Interviewer: What chemical problem does this site pose for a binder?

Designer: The target is ferritin from Spiroplasma, a member of the iron-storage family. At this site its helices show many acidic side chains and a few lysines, with a tyrosine and small nonpolar patches among them. A binder has to answer those charges and still cover the nonpolar surface. The one here is a 67-residue minibinder whose first two helices, and the loop joining them, face the target. Every structure, and every rise, fall or tie in ranking, is a computational estimate, not a measurement.

Interviewer: Here are the two chains, each numbered from its first residue.
Target sequence: MLTKEMEKDLQQYINEHLKMQFFCYNLSSAAEKLGFPGFSHYFQVQAQDEILHQRRIMNFVLDRDGHYEVKNITEEYHNVKNITELMETYQTKRAYFADLTNKLAHHAQEVVDLVTYKFYDWFIIDFYEELAEIKDIIDWIKMSDNSYYNIDDKMGAKEEPDTLAVIDPFSPHA
Starting binder: DELRRRIRRNAETIAEYLAKYPRDEEELIDALAERMAKRFAPKGATPEEIEALKDEIRDLLEEFLNQ

The predicted pose of the binder on its target:
């Protein structure tokens, strides 16, 4: 069963995924305002991924007879000057989230909750791929010499997520 | 090659976070390679083809981590 200490951590983690969802929606709106409908779509898809991640955590908590509460969320709209600044803002948020994930996994290990420690593995693997993708996009922008049409078209091709495998707390990546 | 670049970027991030939060990297590398193989495999790839791609990705991840 889940300790109150781990419930508190997982409650925080659910909240951070909600924040990331709203942040991605704000970046979608900002990308559209900058004239990048492909990036706008990409961030709507990223927000959908966050919803699935939330459900995965919620299912883990409930499966272990835990409790969570969805708390009030405040997330700011970011006035970014260009698509480079937008992507760097996103990179910073994802790096913070990756660091938080590792801190929570470390805490589960410290208290010898090895099931919860293992539960965080899925998210750690996920953020490696997320950070790698962001670095690729930033490099594509740099290589384009400010001609962004082809990059925007690639971003607009991002596929909607497959829901069923993600919400099982211990299923592998799809 | 796009896949090789993605593998290198993953290896760089793994190295950064292992320095901060030490853990058994073998399981993590294996799981990441499996995820990447599933995502980068050609449509219609057999389980055997996906496993071969996983092995290739894992070997490259380990190679880049040892640089």
The first substitution is R9S, in helix 1 of the binder. What does R9 do there?

Designer: R9 lies against the target's A132 and K135 and forms salt bridges with D136 and D139. The R9S mutant ranks higher than the starting design, so it becomes the current lead. S9 still touches A132 and hydrogen-bonds to D136. Losing a positive side chain beside K135 may help. Nearby, the binder's E2 gains a salt bridge with K154, and R6 gains one with E133.

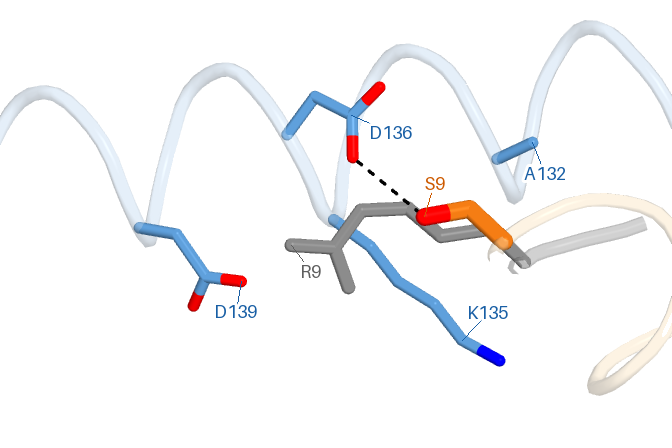
R9S on the binder, with the old side chain gray, the new one orange and target residues A132, K135, D136 and D139 blue. Here and below, any dashes link polar atoms that lie close in one sampled model; the text goes by what most predictions agree on, which may be fewer bonds.

Interviewer: Next is T13A, also in helix 1, made on the R9S lead.

Designer: T13 sits against the target's Y128 and L131 and hydrogen-bonds to K135. The mutant ranks far lower, and the current lead stays in place. The model finds no placement it trusts for A13, so there are no new contacts to read. Alanine is smaller than threonine, and it probably covers less of Y128 and L131.

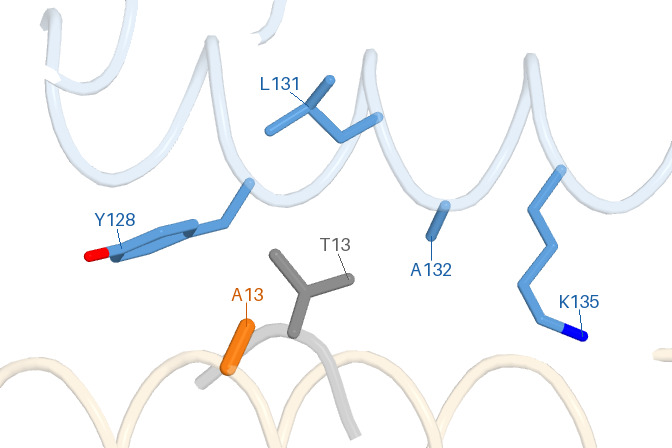
T13A on the binder, near target residues Y128, L131, A132 and K135.

Interviewer: R23S moves to the loop between the helices. What is at stake?

Designer: R23 rests on the target's Y117 and forms a salt bridge with D121. Replacing it is predicted to diminish binding severely, so R23 stays. S23 has no reliably modelled contact. The likely reason is charge: serine has none with which to answer D121.

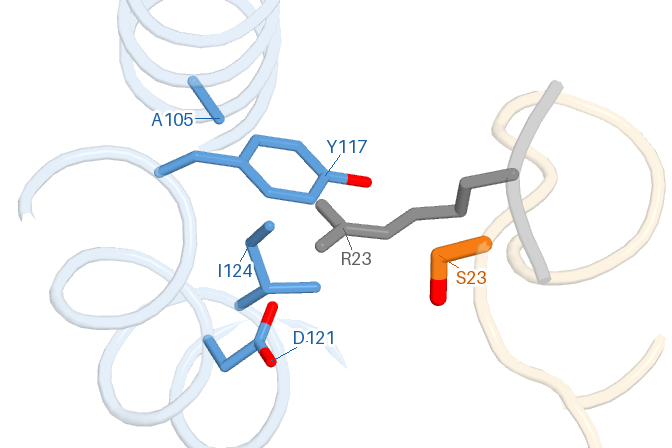
R23S on the binder, near target residues A105, Y117, D121 and I124.

Interviewer: And its neighbor in the loop, with P22V?

Designer: P22 makes no steady contact with the target. Even so, this mutant ranks far below the current lead, which is kept. V22 makes no steady contact either, but helix 1 changes its grip: T13 and I14 now reach A132, while E2 loses its salt bridge with K154 and R6 loses A132 and E133. Proline is unusually rigid, so it may help to shape the loop, though the contacts alone don't settle the matter.

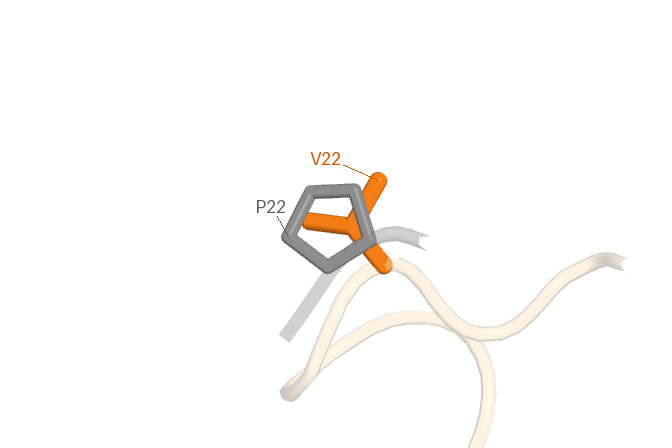
P22V in the binder's loop, with no target residue close enough to be drawn.

Interviewer: Y21S is one position earlier. What does the tyrosine touch?

Designer: In the current lead, Y21 lies against the target's N102 and K103. The substitution is predicted to diminish binding by a wide margin, and Y21 is retained. S21 only grazes N102 and Y128, and the whole binder shifts in the model. Serine is much smaller and has no aromatic ring, so it probably leaves that surface poorly covered.

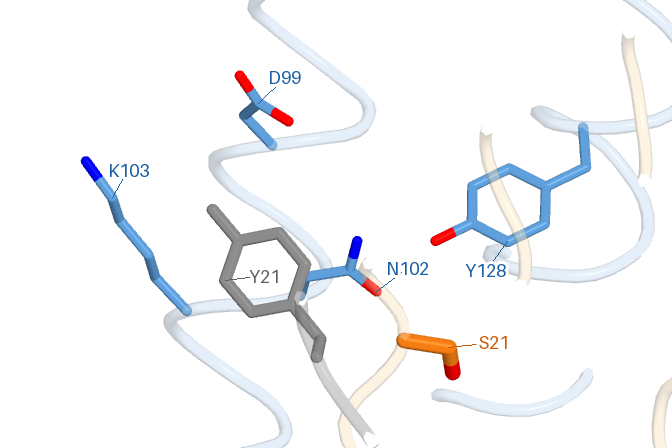
Y21S on the binder, near target residues D99, N102, K103 and Y128.

Interviewer: Now two substitutions in one mutant, T13V/I14V. What do the original residues contribute?

Designer: T13 touches Y128 and L131 and hydrogen-bonds to K135, while I14 touches Y128. Together the changes are predicted to boost binding, and the double mutant becomes the current lead, with S9 still in it. V13 gives up the hydrogen bond but covers Y128, L131 and A132; V14 has only a marginal contact with Y128. Nonpolar valine plausibly suits that patch at position 13, but the pair can't be split into separate contributions.

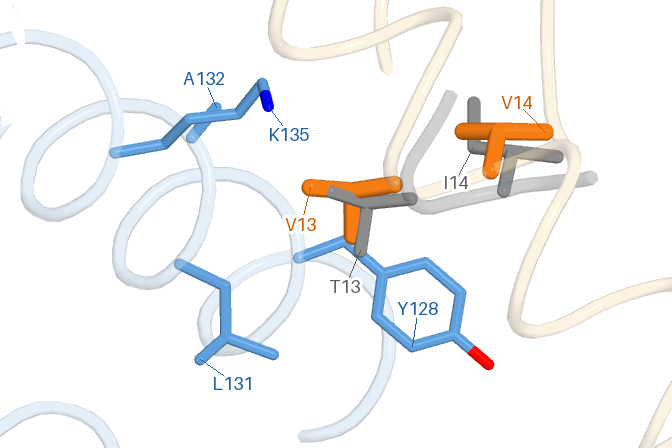
T13V/I14V on the binder, near target residues Y128, L131, A132 and K135.

Interviewer: Y21S comes up again, this time on the new lead. Are the tyrosine's contacts the same?

Designer: Not quite. Y21 now hydrogen-bonds to D99 and covers D99 and N102. The mutant ranks far lower here too, so the tyrosine stays. S21 makes only faint contact with N102, I124 and Y128, the pose moves, and E2 loses K154. As before, the likely cause is the loss of a large aromatic side chain.

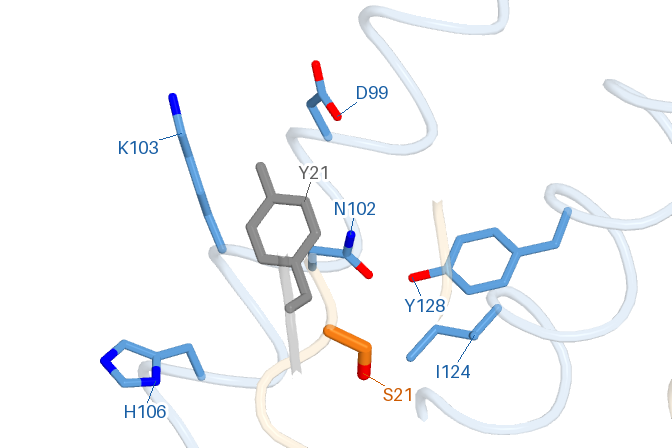
Y21S on the newer lead, near target residues D99, N102, K103, H106, I124 and Y128.

Interviewer: S9R restores the arginine of the starting design. What would it replace?

Designer: It would replace a serine that touches A132 and hydrogen-bonds to D136. On this background the mutant ranks level with the current lead, so S9 is kept. R9 regains its salt bridges with D136 and D139 and lies against A132 and K135. Attraction to the two acids may be offset by the like charge of K135.

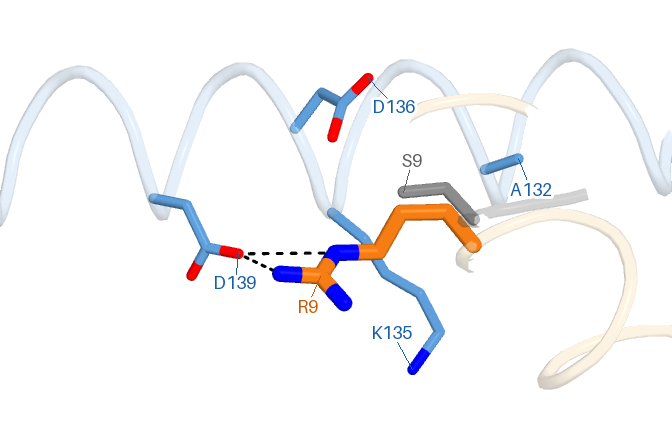
S9R on the binder, near target residues A132, K135, D136 and D139.

Interviewer: Y17N puts a smaller polar residue in helix 1. What does Y17 hold?

Designer: Y17 lies against the target's A98, Y128 and L131. The prediction is essentially unchanged by the substitution, and the current lead keeps its tyrosine. N17 hydrogen-bonds to N102 and touches F127 and Y128. That new polar contact may make up for the lost aromatic surface.

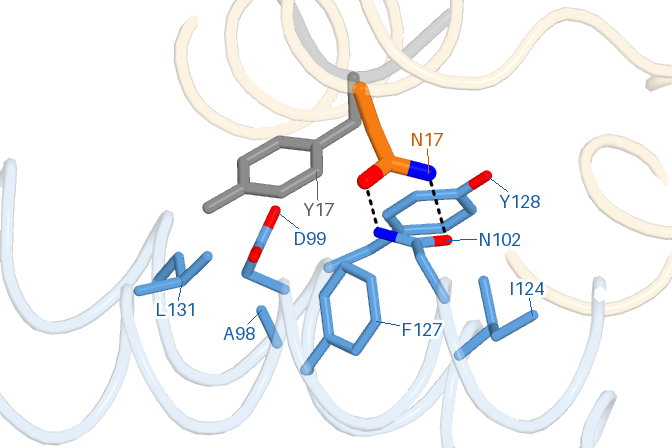
Y17N on the binder, near target residues A98, D99, N102, I124, F127, Y128 and L131.

Interviewer: M36I is in helix 2. Does M36 do much at the interface?

Designer: Very little: it has a slight contact with E129. Yet the mutant ranks higher and becomes the current lead, now carrying S9, V13, V14 and I36. I36 touches E129 just as lightly, so its own contact doesn't explain the gain. Elsewhere, R6 and N10 pick up polar contacts with E129, while R6 loses its salt bridge with E133 and R35 loses one with E129.

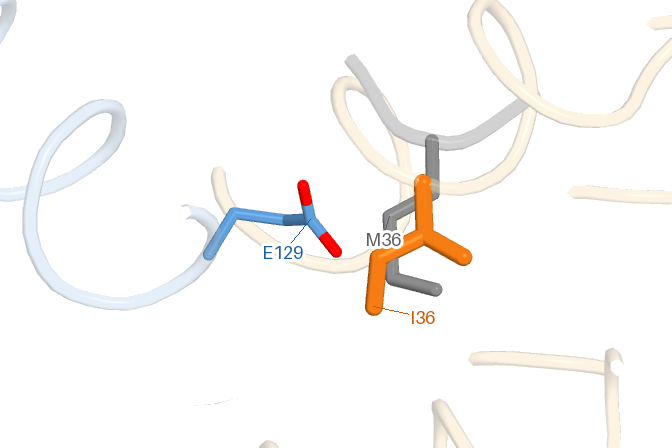
M36I on the binder, near target residue E129.

Interviewer: The next mutant is S9R/L28I, one substitution in each helix.

Designer: S9 touches A132 and hydrogen-bonds to D136; L28 covers Y128. The double mutant ranks lower than the current lead, which stands. R9 again bridges to D136 and D139, and I28 still covers Y128, but R6 and N10 lose their polar contacts with E129. S9R alone is neutral on the previous lead, which hints at a cost from L28I, but the lead has changed since then and the pair isn't separated here.

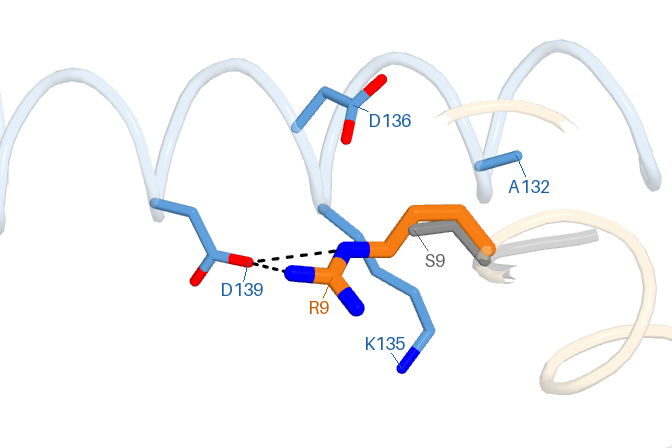
S9R, from the S9R/L28I mutant, near target residues A132, K135, D136 and D139.

Interviewer: Position 9 again, now with S9F.

Designer: The serine's contacts are the same, A132 and the hydrogen bond to D136. Phenylalanine is predicted to diminish binding drastically, and S9 remains. The model gives no dependable placement for F9. A bulky nonpolar ring can't replace the hydrogen bond to D136, and it probably sits poorly among charged neighbors.

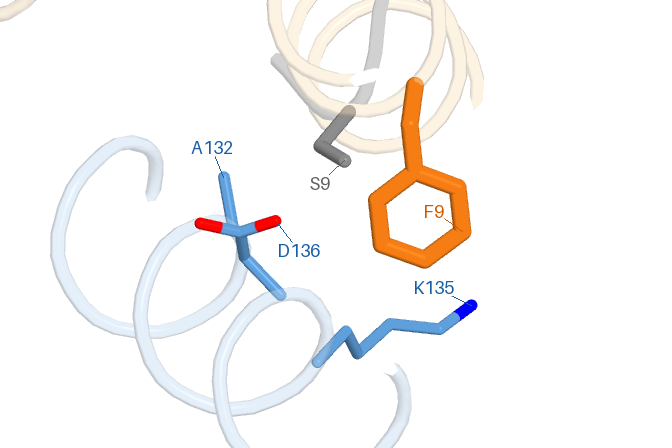
S9F on the binder, near target residues A132, K135 and D136.

Interviewer: R23N returns to the loop. Does asparagine have enough polarity to stand in for arginine?

Designer: R23 holds its salt bridge with D121. With asparagine the design ranks far lower, so the current lead keeps R23. N23 makes no lasting contact, Y21 loses its hydrogen bond to D99, and both N10 and L32 lose contact with E129. Asparagine is polar but uncharged, so the missing positive charge is again the probable reason.

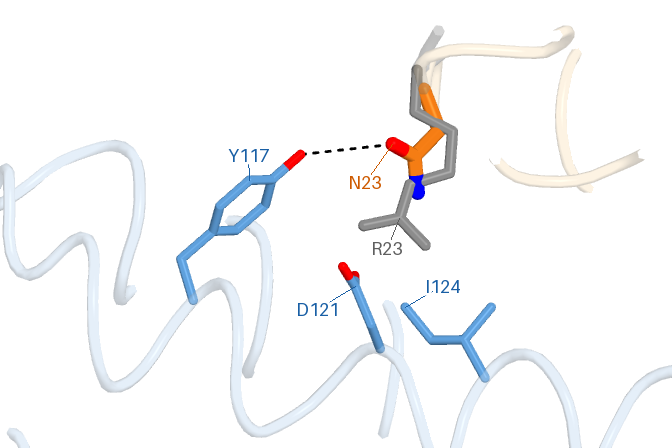
R23N on the binder, near target residues Y117, D121 and I124.

Interviewer: N10I/L32F adds nonpolar bulk in both helices. What is there now?

Designer: N10 hydrogen-bonds to E129 and touches E129 and A132; L32 lies against E129. The double mutant ranks lower, and neither change is carried forward. F32 reaches more of the target, covering I125, Y128 and E129, but I10 keeps only A132, and R6 loses its salt bridge with E129. Isoleucine's side chain can't hydrogen-bond to E129, which may matter, though the two substitutions aren't tested apart.

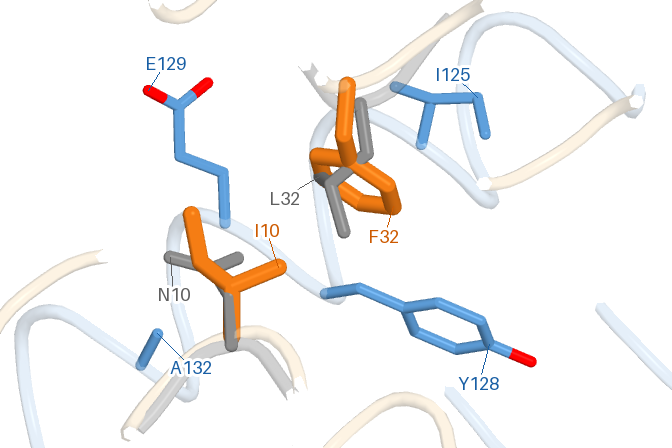
N10I/L32F on the binder, near target residues I125, Y128, E129 and A132.

Interviewer: E2Q/K20V removes a charge at each of two positions in helix 1. What do those charges meet?

Designer: E2 forms a salt bridge with the target's K154, and K20 forms one with D99. Removing both is predicted to diminish binding greatly, so the current lead keeps both. Neither Q2 nor V20 makes a steady contact. Losing two opposite-charge pairs is a reasonable explanation, but the share due to each is unknown.

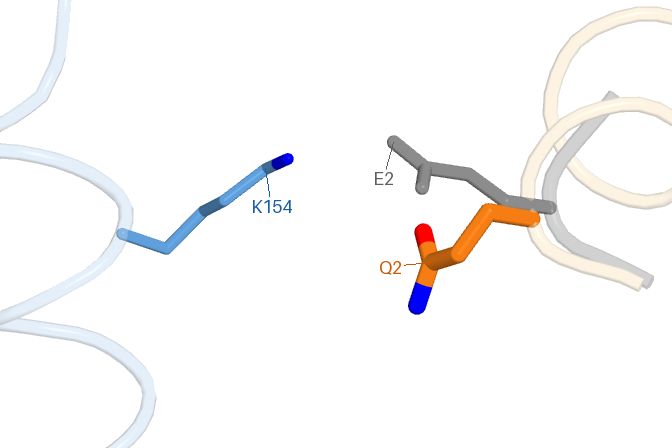
E2Q, from the E2Q/K20V mutant, near target residue K154.

Interviewer: R6K/P22R keeps a positive charge at position 6 and adds one in the loop.

Designer: R6 bridges to E129 and D136 and lies against A132 and E133, whereas P22 touches nothing steadily. This mutant ranks far below the current lead, which doesn't change. The pose shifts: K6 has no lasting contact, R22 just reaches Q109, and E2 loses K154. Lysine is still positive, so charge alone can't account for the drop. Losing P22 may contribute, as P22V alone also ranks far lower.

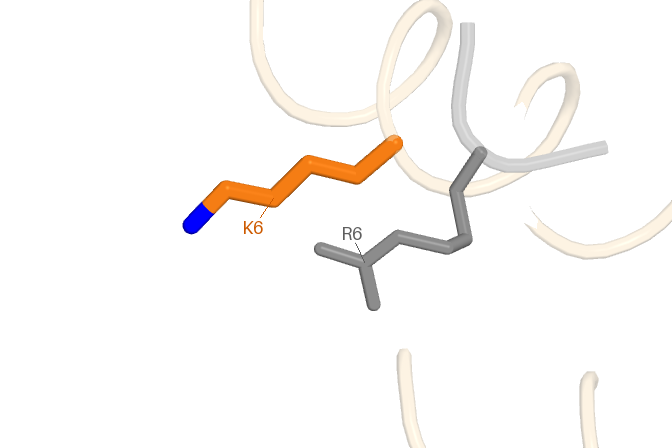
R6K, from the R6K/P22R mutant, with the old binder laid onto the new pose and no target residue close enough to be drawn.

Interviewer: V13P changes one of the valines in the current lead. What does V13 cover?

Designer: It covers Y128, L131 and A132. Proline sends the ranking sharply down, and V13 is kept. The model offers no reliable position for P13. Proline tends to disrupt a helix when placed inside one, which is the likely trouble here.

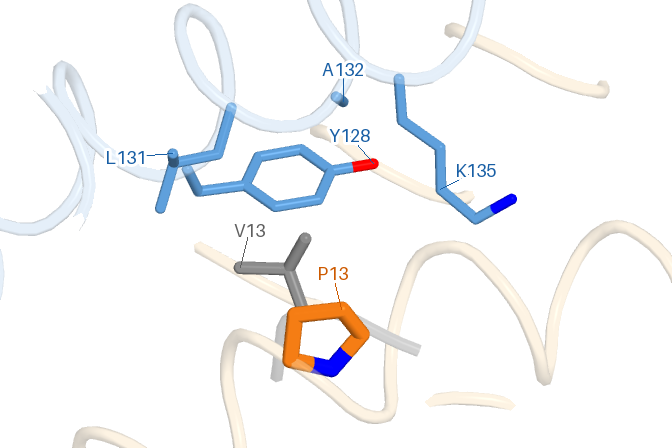
V13P on the binder, near target residues Y128, L131, A132 and K135.

Interviewer: And K20D/L32M, which reverses a charge and swaps one nonpolar residue for another?

Designer: K20 pairs with D99, and L32 rests against E129. The double mutant ranks far lower, leaving the current lead as it was. Neither new residue is placed with confidence. Aspartate would bring a negative charge toward D99, a probable source of repulsion, but the effect of L32M isn't isolated.

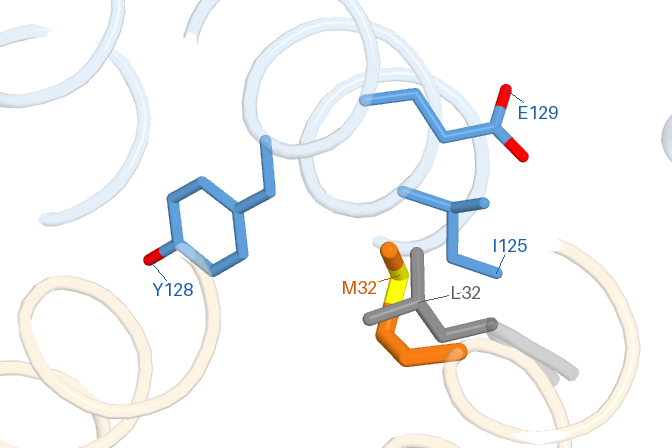
L32M, from the K20D/L32M mutant, near target residues I125, Y128 and E129.

Interviewer: Which design stands at the end?

Designer: The M36I mutant, which combines R9S, T13V, I14V and M36I. It ranks far higher than the starting design, and its modelled interface is confident.
Final binder: DELRRRIRSNAEVVAEYLAKYPRDEEELIDALAERIAKRFAPKGATPEEIEALKDEIRDLLEEFLNQ

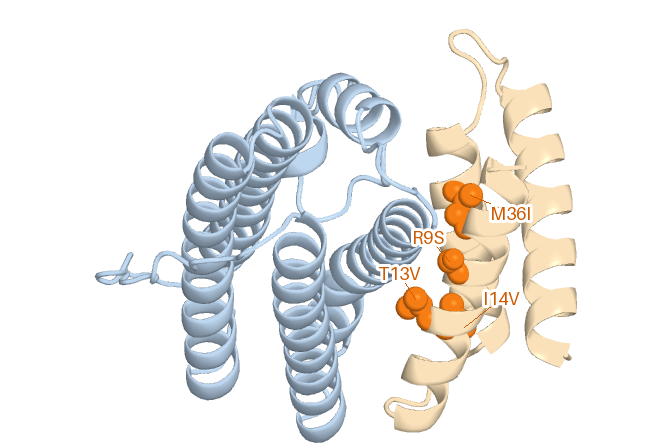
The whole final complex, with the target pale blue, the binder pale orange and the side chains that differ from the start shown as orange spheres.

Interviewer: What, then, does this target want from a binder?

Designer: The predictions favor opposite charges at matched places. R23 facing D121 is the clearest case, since both serine and asparagine rank far lower. E2 facing K154, K20 facing D99 and R6 facing E129 and D136 fit the same pattern, but they are changed only in pairs, so their separate worth is uncertain. R35, which bridges to D126, is never varied.

Between the charges, the site favors well-fitted nonpolar and aromatic contact. Y21 should stay large and aromatic, as serine fails twice in the predictions. Position 13 suits valine against Y128, L131 and A132, although its gain arrives together with I14V; alanine and proline there are best avoided. Position 17 is more tolerant, with tyrosine and asparagine ranking level.

Position 9 favors a small polar residue that reaches D136. Arginine can match it on one background, but phenylalanine is a poor choice. N10, L28 and L32 are sensible to keep, though the evidence comes only from paired substitutions. P22 also deserves to stay despite touching nothing, and I36 is preferred over methionine for reasons the contacts don't reveal. Above all, the predictions warn against giving up a matched charge, shrinking Y21 or putting proline into helix 1 at position 13.